The target was a calcineurin-like phosphoesterase domain-containing protein from Bacteroides.

Target sequence: MRYYLEYKMNHSNTFSLSFPEAKTIIVSGDIHGDFNQLVFKLCIQYKLTDTLLIVAGDCGFGFEKKEYYEQMVRRNTKRMNQANNWIVFVRGNHDNPVYFEGTTFSYKRFIAVPDYTILQACNHSILCVGGAISIDRNYRINE

Starting nanobody, numbered sequentially along the chain: QVQLQESGGGLVQPGGSLRLSCAASGTDFEFRSMGWYRQAPGKERELVASIIPDVGSKYAESVEGRFTISRDNVKNTLYLQMNSLKPEDTAMYYCRDDPEESWGQGTQVTVSS

In silico complex, binder last:
């Protein structure tokens, strides 16, 4: 907590994202580029709503052209919006880090965040840290 | 294709205010992050402010507390409210559709006595 507060004060230009309508936080591991399947599971198979899904493992960014990921967003945005769901991607070891620079891949319902981004949801503050040399400490639901 | 048109620039005295507008045409405005960038003569283009719909915004340290980014999804328009303007804010200001990497043509802001 103290480190988080001091970091936030010292990095005022870092994203701090708020999801006040989220009622549930789910943390997922590796999806390995199966973005459409992830949306299908979240919205159709499990019929979750008002959910912030955090992908805290290898996402699969950089194995296709950028247009592929843009089409994935375009294909799935209406469904995600109707369900009031969000997916936040935290950089995995094998992801192309260009996608996680803060503006490169940022949409209303699909957001790839840089390291040290802070998410506010369900009365939790969640610090996002990825990469091979980081301490892989993901916040759990109800922490 | 996204087309972006900035307006609202001009000459203003130090301490003054301006409001920039960026009219966007194309699909998906309400779902895309947008940003304002600026470029002073002889300098590289820099991020001023960025907004992700409904979840957050980010500001350059030099403008935080003075500038406010906002959006209107009915009018498909991005705004930058600039208060307490300083001479160092003098630059060409650009609107950007960040994921599309599309730029407007810019609007000049000049802060001078």

All structures and binding outcomes here were predicted by computation, and none was measured in an assay.

## Mutant 1: positions 30 and 33

Threonine in place of both Glu30 and Ser33 in the binder's CDR1 was far inferior to the starting design by the score. Glu30 had only grazed target Lys108, whereas Ser33 had rested against target Ser106 and hydrogen-bonded to its backbone. Threonine's extra methyl may have crowded that pairing, but the mutant could not be placed reliably. The starting design remained the current lead.

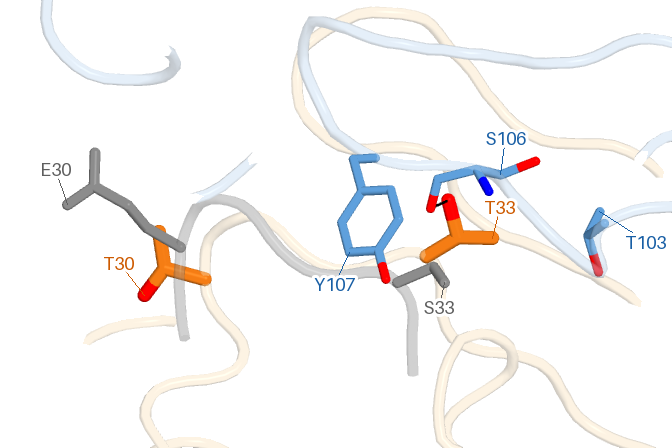
Thr30 and Thr33 with target Thr103, Ser106 and Tyr107; old side chains are gray, new ones orange and target residues blue. Only one of the repeated predictions is pictured each time, with dashes for its possible hydrogen bonds; the text goes by what most predictions agree on, which may be fewer bonds.

## Mutant 2: positions 32 and 58

Aspartate in place of Arg32 (CDR1), with proline in place of Lys58 (CDR2), proved far inferior by the score. Arg32 had sat near the like-charged target Arg74, so reversing its charge might have helped, yet no dependable complex emerged. Proline may have distorted the backbone where Lys58 had leaned on target Phe15.

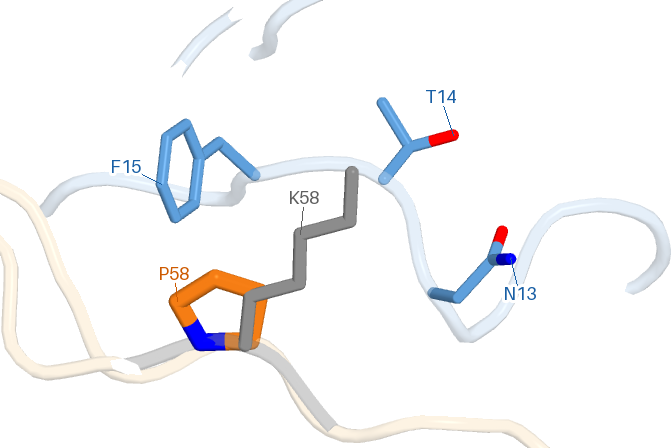
Proline in place of Lys58, overlaid on the earlier pose, with target Asn13, Thr14 and Phe15.

## Mutant 3: positions 98 and 99

In CDR3, asparagine in place of Asp98 and valine in place of Pro99 gave a far inferior score. Asp98 had touched target Thr103, while Pro99 had lain against target Tyr107 and hydrogen-bonded through its backbone to target Lys66. The binding mode became uncertain, perhaps because the loop needed proline's rigidity.

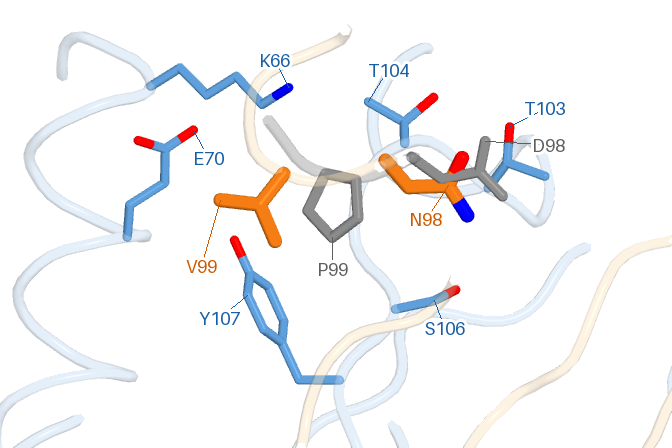
Asn98 and Val99, overlaid on the earlier pose, with target Lys66, Glu70, Ser106 and Tyr107.

## Mutant 4: positions 28 and 58

With serine in place of Asp28 (CDR1) and glutamate in place of Lys58, the mutant was far inferior by the score. Asp28 had made no lasting target contact, so suspicion fell on Lys58, whose long hydrocarbon stem suited target Phe15. Without a trustworthy pose, that remained an inference.

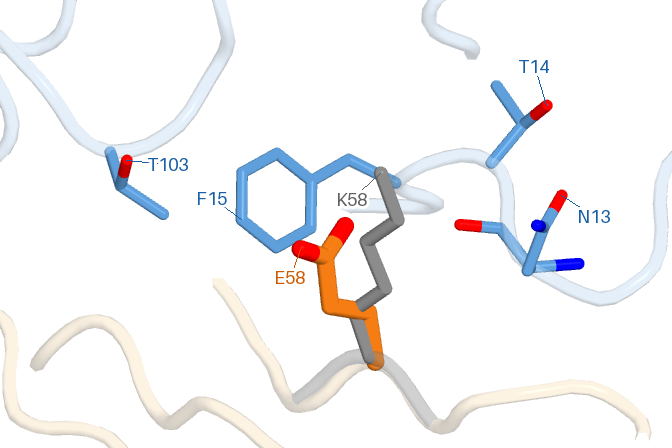
Glutamate in place of Lys58, overlaid on the earlier pose, with target Asn13, Thr14 and Phe15.

## Mutant 5: positions 31 and 98

Glutamine in place of Phe31 (CDR1) and threonine in place of Asp98 were together inferior by the score. Phe31 had nestled against target Thr77, Asn81 and Lys108. Gln31 kept the Thr77 contact and a backbone hydrogen bond with Lys108, trading the other packing for a hydrogen bond to Asn81. Thr98 still touched target Thr103. These contacts did not reveal which substitution was costly.

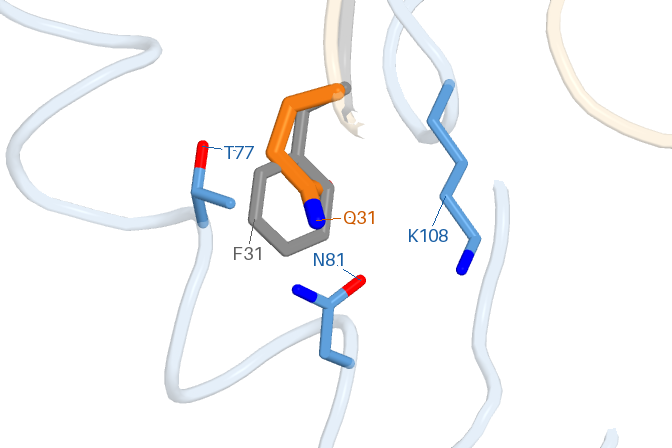
Glutamine in place of Phe31, with target Thr77, Asn81 and Lys108.

## Mutant 6: positions 33 and 59

The score was far inferior for threonine in place of Ser33 plus arginine in place of Tyr59 (CDR2). Tyr59 had lacked any persistent target contact. Threonine at 33 had now twice accompanied an unresolved pose, suggesting little room for a branched side chain beside target Ser106.

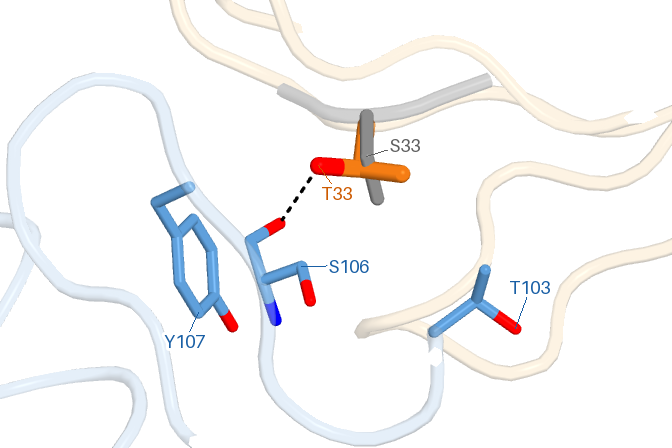
Threonine in place of Ser33, with target Thr103, Ser106 and Tyr107.

## Mutant 7: positions 55 and 101

Alanine in place of Val55 (CDR2) and tryptophan in place of Glu101 (CDR3) made a far inferior mutant by the score. Val55 had paired its backbone with target Ser18 and touched target Phe19, and Glu101 had formed a salt bridge with target Lys66. Less packing surface or the missing charge could explain why no convincing complex formed.

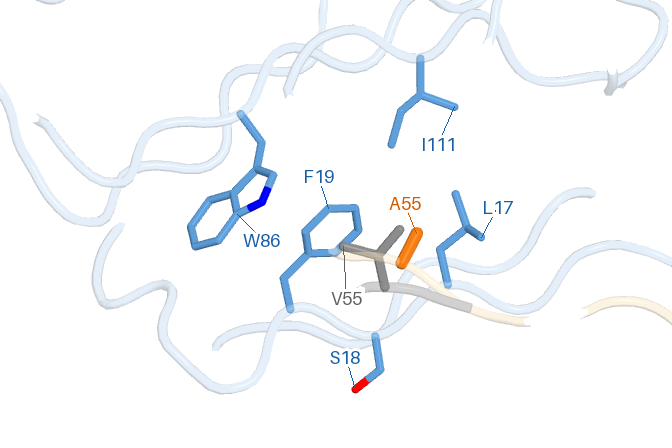
Alanine in place of Val55, overlaid on the earlier pose, with target Leu17, Ser18 and Phe19.

## Mutant 8: positions 32 and 58

Aspartate in place of Arg32, this time with phenylalanine in place of Lys58, was far inferior by the score. An aromatic ring might have stacked on target Phe15, but the model found no reliable placement. Either substitution could have been responsible.

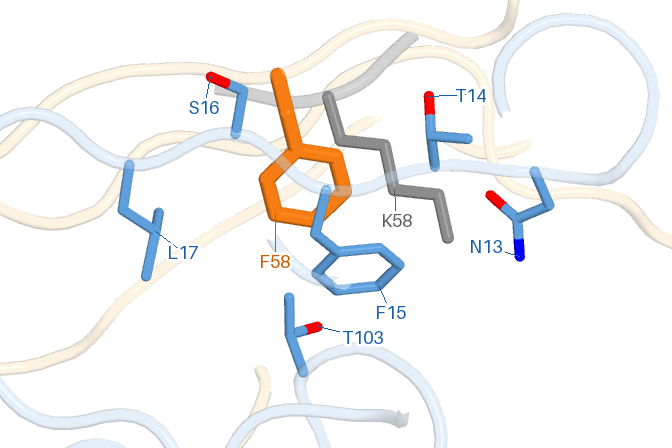
Phenylalanine in place of Lys58, with target Asn13, Phe15 and Leu17.

## Mutant 9: positions 53 and 54

Serine in place of Pro53 and alanine in place of Asp54, both in CDR2, scored as far inferior. Both original residues had engaged target Lys108, proline by packing and aspartate through a salt bridge. Removing the ring and the charge together plausibly cost the loop its anchor, leaving the pose undefined.

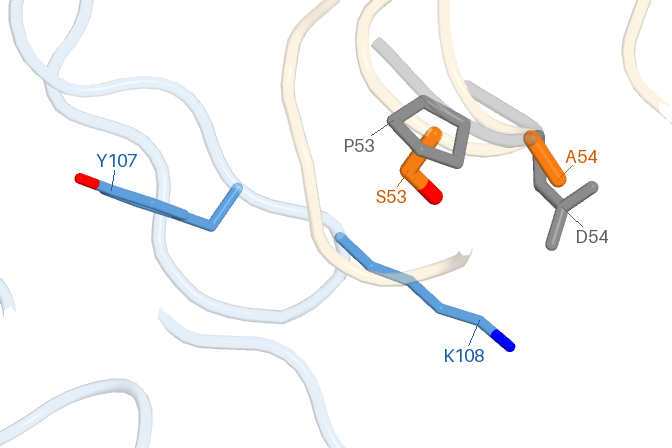
Ser53 and Ala54 with target Tyr107 and Lys108.

## Mutant 10: positions 54 and 96

Glutamate in place of Asp54, with isoleucine in place of Arg96 (CDR3), came out far inferior by the score, and its placement was doubtful. Glutamate kept the charge that had paired with target Lys108, so side-chain length may have mattered too. Arg96 had only brushed target Thr103, though it might have supported its own loop.

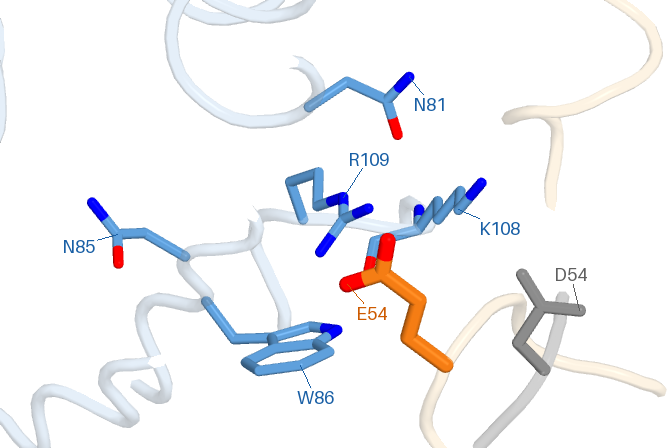
Glutamate in place of Asp54, overlaid on the earlier pose, with target Asn81, Lys108 and Arg109.

## Mutant 11: positions 33 and 55

Glycine in place of Ser33 and threonine in place of Val55 were superior by the score. Gly33 gave up serine's side-chain contacts but retained the backbone hydrogen bond with target Ser106, consistent with a tight space. Thr55, branched like valine, preserved the contacts with target Ser18 and Phe19 and also reached target Leu17. Neither substitution could be credited alone. Both were carried forward in what became the current lead.

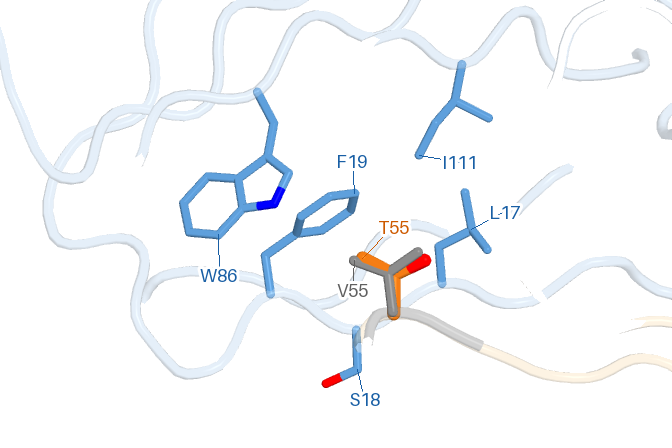
Threonine in place of Val55, with target Leu17, Ser18 and Phe19.

## Mutant 12: positions 53 and 54

Glutamate in place of Pro53 and asparagine in place of Asp54 left the mutant far inferior to the current lead by the score. Shifting the negative charge by one position did not sustain a credible complex. Target Lys108 seemed to favor the original arrangement of proline packing and aspartate salt bridge.

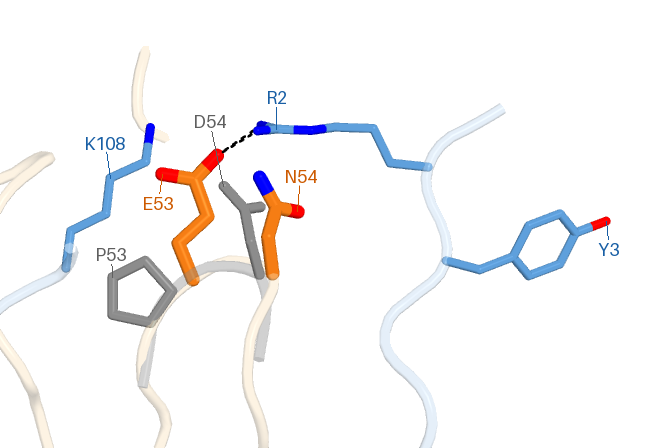
Glu53 and Asn54 with target Arg2, Tyr3 and Lys108.

## Mutant 13: positions 99 and 101

A far inferior score followed valine in place of Pro99 and aspartate in place of Glu101. Both positions had contacted target Lys66. Valine may have loosened the loop, or the shorter acid may have fallen short of the lysine; the pose was too uncertain to tell.

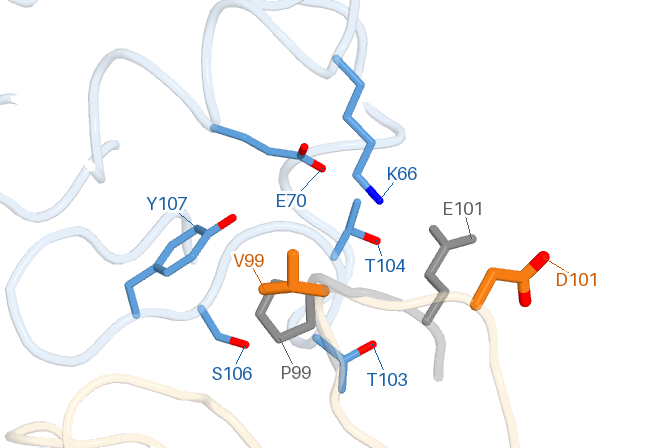
Val99 and Asp101, overlaid on the earlier pose, with target Lys66, Glu70 and Tyr107.

## Mutant 14: positions 32 and 52

With glycine in place of Arg32 and aspartate in place of Ile52 (CDR2), the score was far inferior. In the current lead, Arg32 lay against target Tyr107, and Ile52 against target Phe15, Ser106 and Ile111. Stripping one side chain and putting a charge into a largely hydrophobic patch probably explained the lack of a settled pose.

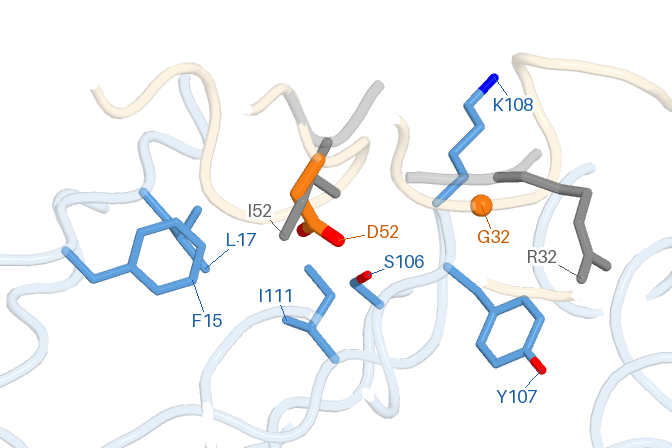
Gly32 and Asp52, overlaid on the earlier pose, with target Phe15, Ser106, Tyr107 and Ile111.

## Mutant 15: positions 31 and 32

Glutamine in place of Phe31 and methionine in place of Arg32 proved superior by the score, and both were kept. Gln31 again hydrogen-bonded to target Asn81 while holding Thr77 and the Lys108 backbone. Met32 preserved the packing on target Tyr107 without a positive charge, possibly an advantage near target Arg74. Elsewhere, binder Glu101 gained packing against Lys66, and binder Lys58 lost a contact with Asn13. Since Gln31 had also appeared in an inferior mutant, its own contribution stayed unclear.

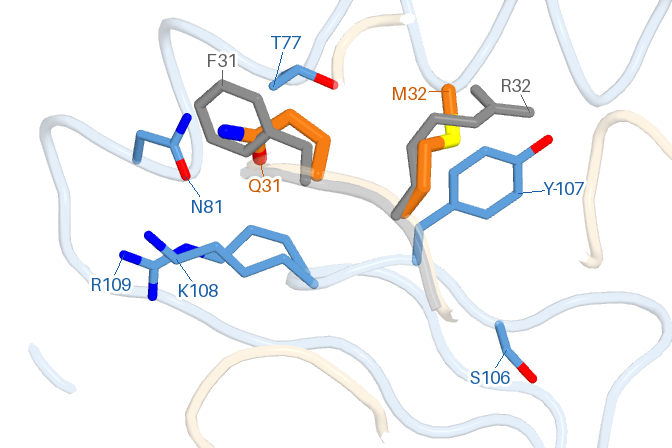
Gln31 and Met32 with target Thr77, Asn81, Tyr107 and Lys108.

## The resulting design and the target's preferences

Mutant 15 was the best design, far superior to the start by the score and with a confidently modelled interface. It carried Gln31, Met32, Gly33 and Thr55.

Final sequence: QVQLQESGGGLVQPGGSLRLSCAASGTDFEQMGMGWYRQAPGKERELVASIIPDTGSKYAESVEGRFTISRDNVKNTLYLQMNSLKPEDTAMYYCRDDPEESWGQGTQVTVSS

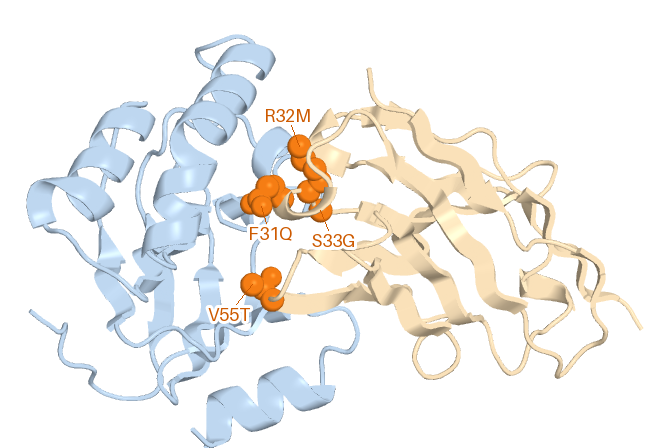
The final complex, with the target pale blue, the binder pale orange and the substituted side chains as orange spheres.

Because substitutions came in pairs, each positional preference was an inference. In CDR1, the predictions favored backbone hydrogen bonds from binder positions 31 and 33 to target Lys108 and Ser106. Position 31 accepted glutamine facing Asn81, position 32 suited a long, uncharged side chain against Tyr107, and position 33 needed to stay very small.

In CDR2, they favored hydrophobic Ile52 against target Phe15 and Ile111, Pro53 and Asp54 at Lys108, a branched residue such as Thr55 beside Leu17 and Phe19, and Lys58 along Phe15. In CDR3, they favored keeping Asp98 at Thr103, Pro99 on Tyr107 and Glu101 paired with Lys66. Framework Glu61 added a hydrogen bond to target Ser12.

The predictions argued against aspartate or glycine at 32, threonine at 33, charge at 52, alanine at 55, and replacing Lys58 or either proline. They also disfavored altering Asp54 or Glu101, even to the other acid.